# Replacements in an antibody Fv against a MarR regulator

The starting design was an antibody Fv modelled against the C-terminal helix and tail of a MarR family transcriptional regulator from Sebaldella termitidis. All structures and binding effects here were computed, not measured.

Target: MLFINRNRYVMFAIKSLTLQLKRLLDESAANIEKDMTGIQAGIIAYINISSETGEVFQKDIEEEFNIRRSTATGILNSLEKNDMLKRESVSYDKRLKKLVLTEKSNLFCKKIRETLIADEKKLTENLTAEEIEFFLKIIAKMMKNIMY

Starting design: VH: EVQLQESGPSLVKPSQTLSLTCSVTGDSITRGFSSWIRKFPGNKLEYMGYIVGRVLLFYHPSLKSRISITRDTSKNQHYLQLSSVTTEDTATYYCANGNGIYWGEGTLVTVSA VL: DIVLTQSPATLSVTPGDSVSLSCRASQSIGKDLHWYQQKSHESPRLLIKYASTRLSGIPSRFSGSGSGTDFTLSINSVETEDFGMYFCQQDSYWPDTFGGGTKLEIK

Modelled complex:
């Protein structure tokens, strides 16, 4: 392992900001439901919204959150154990299990939505709308450079 | 070989929603931008919008209340919806991927009563 | 929005001639300027990215130059398959924009 002065590198600045944001989001989720993480809250919110237009399966979680199957399984098992969701069979295929939120999770979704709005405002405090738009464009340009 | 193909109606009535599908073979739509561009009569090109990554969406400001770009990675398809169309939306619509390297053949959509 | 002004609107030449097509941006876009060719009844084809980087498979007679606001696409010794429309496009600022095009046609 090397000790390298890596200040002014964009990649490490982004990593540092990402870690701080993860702490903020984890704290926000845990303040509403003990031991809830930011990723768990995000998954619950996704299921809440997506269930309005169709059935949600574990594969959809893997794709939406760009996580491995084993990671998704572990997260969903923990949420089921904590009564945040249930797996239910679908009538057309006994091997498929759709993800269904409990009433506990629906209540959580109401509270976390308000908190996430406040977190975004805190993150972008003192940034102009023009600065935010330009920042998002810069992120897209950097993604273009490394995705293809 | 990477190939893109637009599909959808060629004629849409005013006030309806235009819905187009881009089907991609030979490469994953997750590699870079999934884009929609249109060419008006008179050779004017407009970059309508794109999606990159999981959540990063850009919509042309003049379209932002009417446009939706989505994708289904399991089908390797991405989609354009444009609501409340008028005759001014008559154009050839292209999908593009691979950071501008791969384009569909284009599909002419006419908006007429 | 960034306006890209292409000139001339039409360029009539004989095969073998060398030509330059201009694209001017309404404000600095660094090198975030790309050149496309579009022939009749075909989709756009990316020739040059980032002002001067030629794509694989593009003939060496095509070259690009410029930065900031003034950009040039050069075609050294035009061939018959080169006739068609040429568009510049910027992706420095959203919305991404295209120039109005230059039609390269046979004299």
């Amino acid at each position: 392992m090397l000790f390298i002065n890596r200040n002014r590198y964009v990649m490490f600045a982004i990593k540092s900001l990402t870690l701080q944001l993860k702490r903020l989001l984890d704290e926000s989720a845990a303040n509403i439901e003990k031991d809830m993480t930011g990723i768990q809250a995000g998954i619950i919110a996704y299921i809440n919204i997506s269930s309005e237009t169709g059935e949600v399966f574990q594969k959809d979680i893997e794709e939406e959150f760009n996580i491995r199957r084993s990671t998704a399984t572990g997260i969903l098992n923990s949420l089921e154990k904590n009564d945040m969701l249930k797996r239910e069979s679908v009538s057309y295929d006994k091997r498929l299990k759709k993800l269904v939120l409990t009433e506990k999770s629906n209540l959580f979704c109401k509270k976390i939505r308000e908190t996430l709005i406040a977190d975004e405002k805190k993150l972008t405090e003192n940034l102009t709308a023009e600065e935010i738009e330009f920042f998002l464009k810069i992120i897209a340009k950097m993604m273009k450079n490394i995705m293809y | 070989e990477v190939q893109l193909q637009e599909s959808g109606p060629s004629l849409v009535k005013p006030s309806q929603t235009l819905s187009l599908t881009c089907s991609v073979t030979g490469d994953s739509i997750t590699r870079g931008f999934s884009s929609w561009i249109r060419k008006f009569p008179g050779n004017k090109l407009e970059y309508m919008g794109y999606i990159v990554g999981r959540v990063l969406l850009f919509y042309h400001p003049s379209l932002k209340s009417r446009i939706s770009i989505t994708r289904d990675t399991s089908k390797n398809q991405h989609y354009l919806q444009l609501s409340s169309v008028t005759t001014e939306d008559t154009a050839t619509y292209y999908c593009a991927n691979g950071n501008g390297i791969y384009w569909g053949e284009g599909t002419l959509v006419t908006v007429s009563a | 929005d960034i306006v890209l002004t292409q000139s001339p609107a039409t360029l009539s030449v004989t095969p073998g001639d060398s030509v330059s097509l201009s694209c001017r941006a309404s404000q600095s876009i660094g090198k975030d300027l790309h050149w496309y060719q579009q022939k009749s009844h075909e989709s756009p084809r990316l020739l040059i990215k980032y002002a001067s980087t030629r794509l694989s498979g593009i003939p060496s007679r095509f070259s690009g130059s410029g930065s900031g606001t003034d950009f040039t696409l050069s075609i050294n010794s035009v061939e018959t398959e080169d006739f068609g429309m040429y568009f510049c496009q910027q992706d420095s600022y959203w919305p991404d924009t295209f120039g109005g095009g230059t039609k390269l046609e046979i004299k």

H: and L: mark heavy- and light-chain residues, numbered sequentially along each chain. Residues without a prefix belong to the target.

H:Phe33, H:Val52, H:Leu56 and H:Phe58 covered a nonpolar strip formed by Leu136, Ile139, Ala140, Met143 and Met147. Beside it, L:Asp96, L:Asp32 and L:Asp91 formed salt bridges with Lys137, Lys141 and Lys144, respectively. At one end L:Tyr93 rested on Phe134, and at the other H:Asp27, H:Arg31 and H:Tyr102 met Tyr148. This design was the first running best.

## H:F33Q/H:V52F/L:D96W

H:F33Q/H:V52F/L:D96W was a large predicted loss for binding. H:Phe33 had lain against Ala140 and Lys144, H:Val52 against Met143 and Met147, and L:Asp96 had paired with Lys137. The variant could not be placed reliably. Lost packing, crowding and the missing negative charge were all plausible causes, but could not be separated.

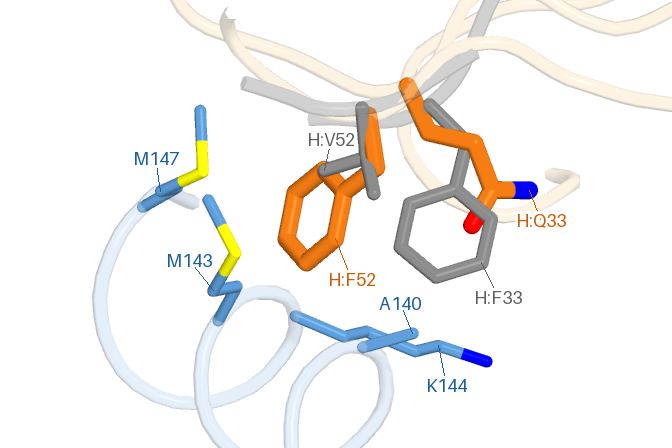
H:V52F and H:F33Q laid onto the earlier pose, with old side chains gray, new ones orange, and target Ala140, Met143, Lys144 and Met147 blue. The close-ups each come from a single predicted structure, whose polar contacts are dashed; the text counts only contacts that most of the models share.

## L:S92R

The model suggested that L:S92R left affinity about where it was. In CDR-L3, serine had only grazed Phe134, Lys137 and Lys141. Arginine put a positive charge near Lys141, while heavy-chain contacts around Tyr148 rearranged. Any repulsion was apparently small or offset.

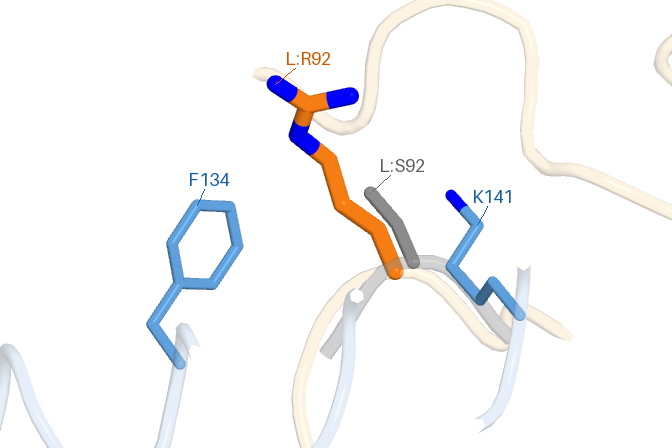
L:S92R with target Phe134 and Lys141.

## H:G32R/H:G53T

Under H:G32R/H:G53T, interaction with the target was predicted to be essentially unaffected. Both glycines, in CDR-H1 and CDR-H2, had sat at the fringe of the target's methionines, and their larger replacements also made only glancing contact. Elsewhere, H:Phe33 took over from H:Val52 against Met147.

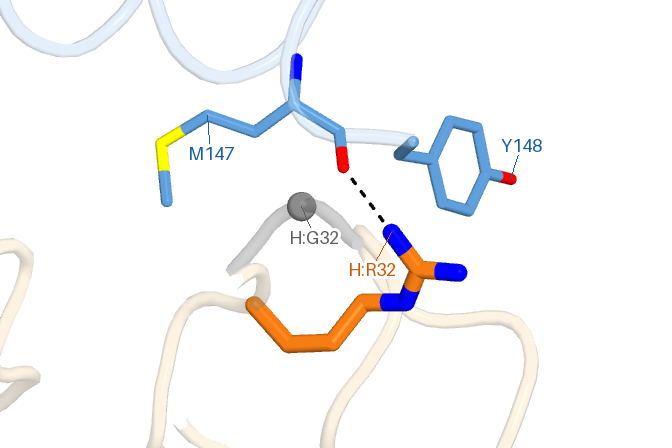
H:G32R with target Met147 and Tyr148.

## H:F33M

The computed verdict on H:F33M was probably no real difference. Methionine kept this CDR-H1 position's contact with Lys144 but gave up Ala140. H:Val52 left both target methionines as H:Leu56 reached Met143. A flexible nonpolar chain seemed an adequate substitute for the ring.

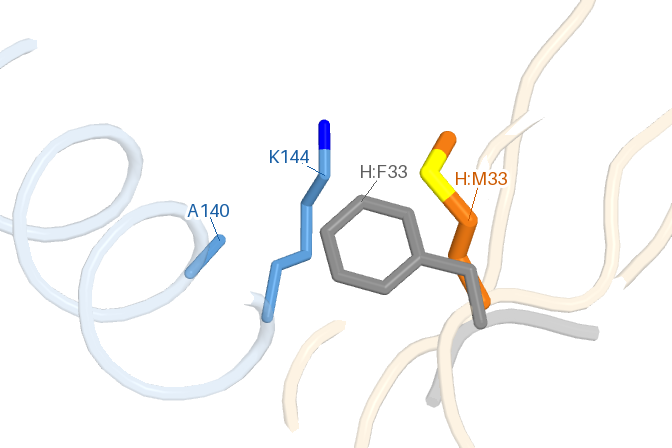
H:F33M with target Ala140 and Lys144.

## H:L56F

H:L56F was predicted to make the Fv bind far worse. This CDR-H2 leucine had nestled among Leu136, Ile139 and Ala140, and phenylalanine yielded no dependable pose. Since both are hydrophobic, the likely problem was shape, with the rigid ring too bulky for the site. The starting design remained the running best.

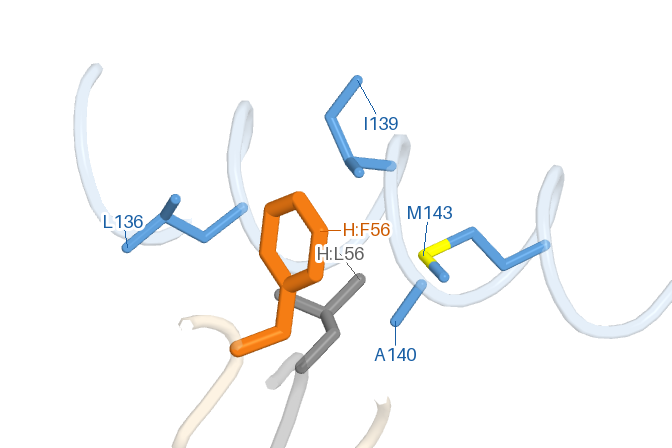
H:L56F with target Leu136, Ile139, Ala140 and Met143.

## H:G53T/H:G98A/L:D91G

Swapping in H:G53T/H:G98A/L:D91G gave a stronger predicted binder. In CDR-H3, H:Ala98 made a backbone hydrogen bond to Tyr148, which glycine had only brushed. L:Gly91 gave up the salt bridge to Lys144 but kept the backbone bond to Lys137, and H:Thr53 scarcely reached Met143.

Replacing two glycines may have steadied the heavy-chain loops, though no replacement could be credited individually. All three were carried forward in the new running best.

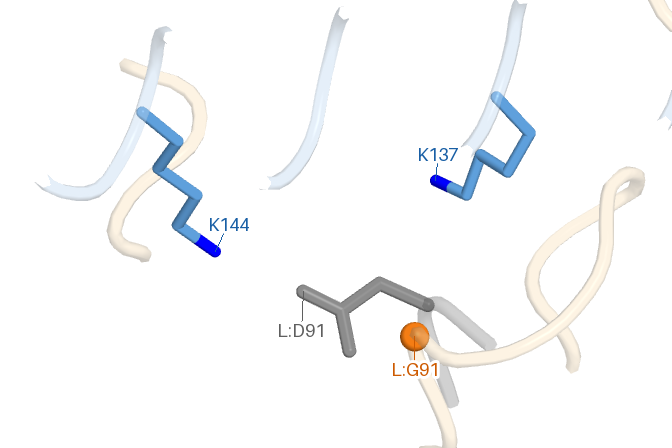
L:D91G with target Lys137 and Lys144.

## H:V55F

H:V55F was roughly binding-neutral in the model. The CDR-H2 valine had no lasting target contact, and phenylalanine merely skimmed Glu64, apparently finding no nonpolar surface to cover. The replacement was not kept.

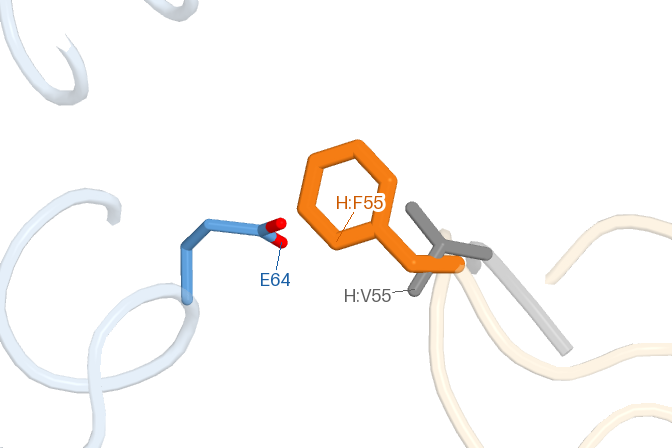
H:V55F with target Glu64.

## H:R54V/H:V55F

The model suggested that H:R54V/H:V55F left affinity higher than before. H:Arg54 had formed a salt bridge with Glu64. Now H:Val54 and H:Phe55 both lay against Tyr46, and framework H:Arg71 paired with Glu64. H:Ser74 also reached Phe57 and Asp60, although H:Ala98 lost its bond to Tyr148.

Because H:V55F alone had changed little, H:R54V appeared necessary, whether acting by itself or with the ring. The shorter side chain may have let the loop and framework settle onto this second patch. The pair joined the running best.

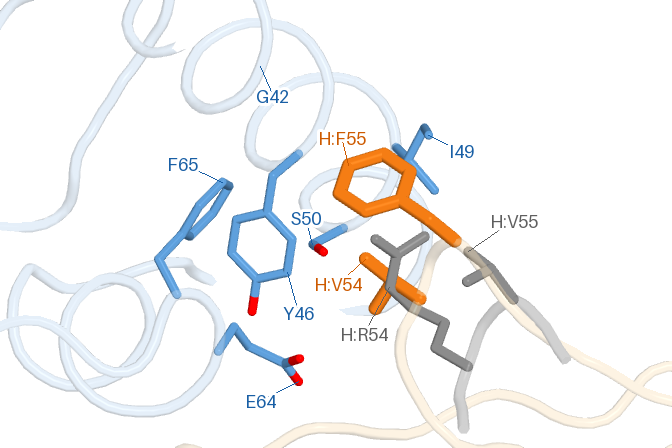
H:R54V and H:V55F with target residues including Tyr46, Glu64 and Phe65.

## H:F55I/H:F58N

Under H:F55I/H:F58N, the modelled interaction was strongly disfavoured, and no trustworthy pose emerged. H:Phe55 had leaned on Tyr46, while H:Phe58 had spanned Leu136, Lys137 and Ala140. A small polar asparagine would probably cover that helix face poorly, but losing either ring could have contributed.

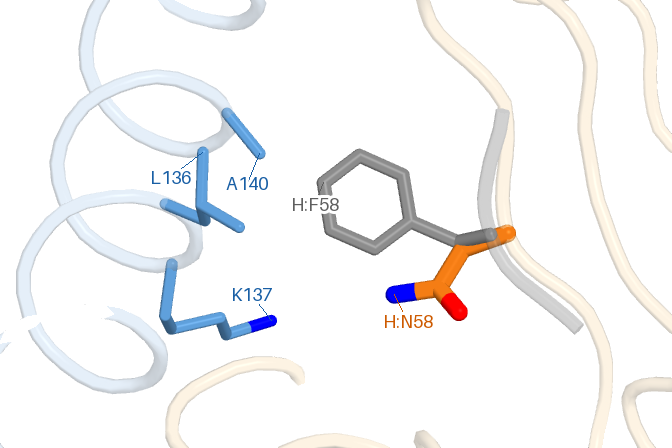
H:F58N with target Leu136, Lys137 and Ala140.

## H:L57I

The prediction for H:L57I read as a probable gain in affinity. Neither side chain at this CDR-H2 position held a steady target contact, and L:Tyr50 lost a hydrogen bond to Asn145, so the contacts did not explain the result. The variant became the running best.

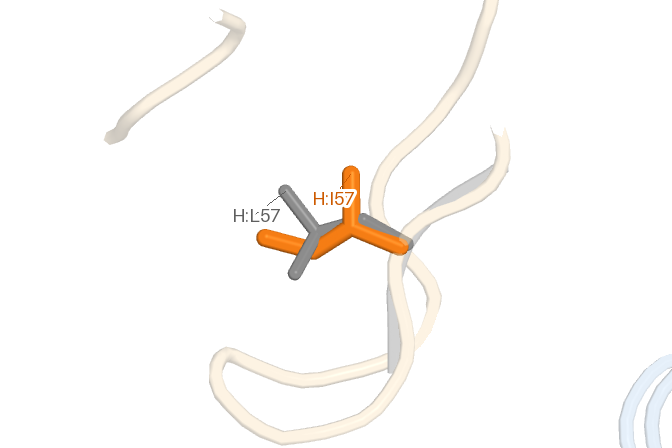
H:L57I, with no target residue near enough to be drawn.

## H:V54I/L:S92D/L:Y93N

With H:V54I/L:S92D/L:Y93N, the Fv was expected to bind much as before. H:Ile54 kept Tyr46 and added Glu64, and L:Asp92 turned a side-chain hydrogen bond with Lys141 into a salt bridge. L:Asn93, however, lost the tyrosine's contact with Phe134. Gains and losses may have cancelled, and none of the three was kept.

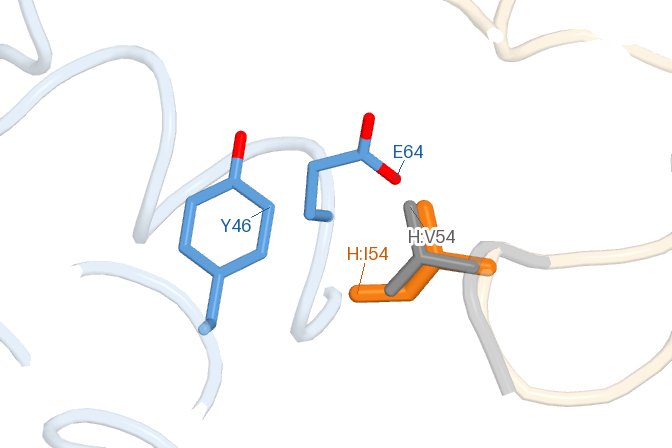
H:V54I with target Tyr46 and Glu64.

## H:T30M/H:V54R/L:Y93W

Swapping in H:T30M/H:V54R/L:Y93W left a weaker predicted binder. H:Met30 was peripheral, like the threonine before it, and L:Trp93 still covered Phe134. H:Arg54 lay against Tyr46 and Glu64, but the framework lost its salt bridge to Glu64, a hydrogen bond to Asp60 and its packing with Phe57. The long arginine may have displaced H:Arg71, though this replacement was not tested alone.

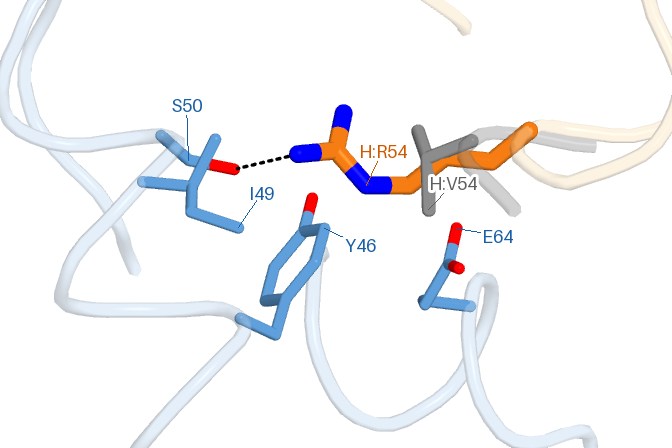
H:V54R with target Tyr46, Ile49, Ser50 and Glu64.

## H:D27R/H:F58M

H:D27R/H:F58M was a computed loss for binding. In CDR-H1, H:Arg27 only grazed Tyr148, as the aspartate had in the running best. H:Met58 kept Leu136 and Lys137 but no longer reached Ala140, and CDR-H3 lost contacts with Lys144 and Tyr148. Reduced coverage of the helix was a plausible cause, although the charge reversal could not be excluded.

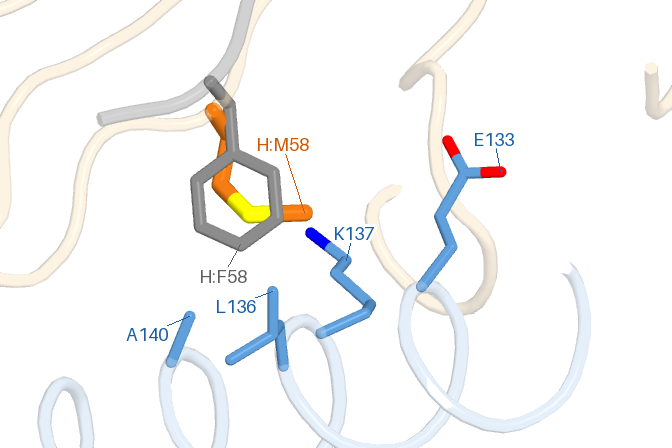
H:F58M with target Glu133, Leu136, Lys137 and Ala140.

## H:F55V/H:A98G/H:I101E

The model suggested that H:F55V/H:A98G/H:I101E left affinity lower than before. In the running best H:Phe55 rested on Phe65, a contact valine did not keep. H:Gly98 lost most of alanine's contact with Tyr148, and framework links to Glu64 and Asp60 broke. H:Glu101 stayed against Tyr148 and added a hydrogen bond, which apparently did not compensate.

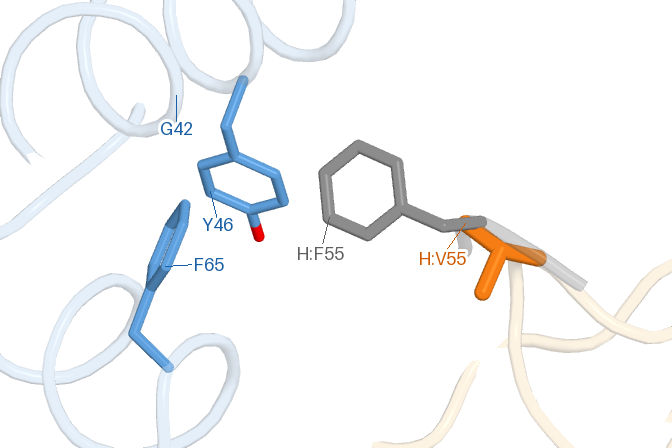
H:F55V with target Gly42, Tyr46 and Phe65.

## The overall best design

The best design was the H:L57I variant, which carried H:G53T/H:R54V/H:V55F/H:L57I/H:G98A/L:D91G in all. It was predicted to bind far better than the start, with a confidently modelled interface.

Final design: VH: EVQLQESGPSLVKPSQTLSLTCSVTGDSITRGFSSWIRKFPGNKLEYMGYIVTVFLIFYHPSLKSRISITRDTSKNQHYLQLSSVTTEDTATYYCANANGIYWGEGTLVTVSA VL: DIVLTQSPATLSVTPGDSVSLSCRASQSIGKDLHWYQQKSHESPRLLIKYASTRLSGIPSRFSGSGSGTDFTLSINSVETEDFGMYFCQQGSYWPDTFGGGTKLEIK

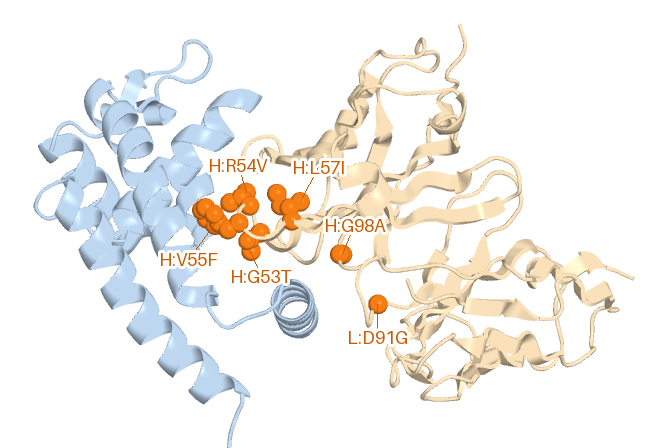
The whole final complex, with the target pale blue, the binder pale orange and side chains that differ from the start as orange spheres.

## What the target wants from a binder

The predictions favoured close-fitting nonpolar cover from Leu136 to Met147, supplied by H:Phe33, H:Val52, H:Leu56 and H:Phe58. The case for H:Leu56 was clearest, whereas H:Phe33 could give way to methionine. Alongside, the best design kept acidic L:Asp96 and L:Asp32 opposite Lys137 and Lys141, but did without a salt bridge to Lys144. Aromatic L:Tyr93 covered Phe134, and nonpolar H:Ala98 and H:Ile101 met Tyr148.

The predictions also favoured reaching Tyr46 and Phe65, using a branched nonpolar residue at H:54 and phenylalanine at H:55, with the framework engaging Asp60 and Glu64. Isoleucine was preferred to leucine at H:57 for no visible reason.

The firmest thing to avoid was a bulky ring at H:56. On the weaker evidence of combined replacements, the predictions also disfavoured arginine at H:54, removing the ring at H:55 or H:58, and the H:F33Q/H:V52F/L:D96W combination.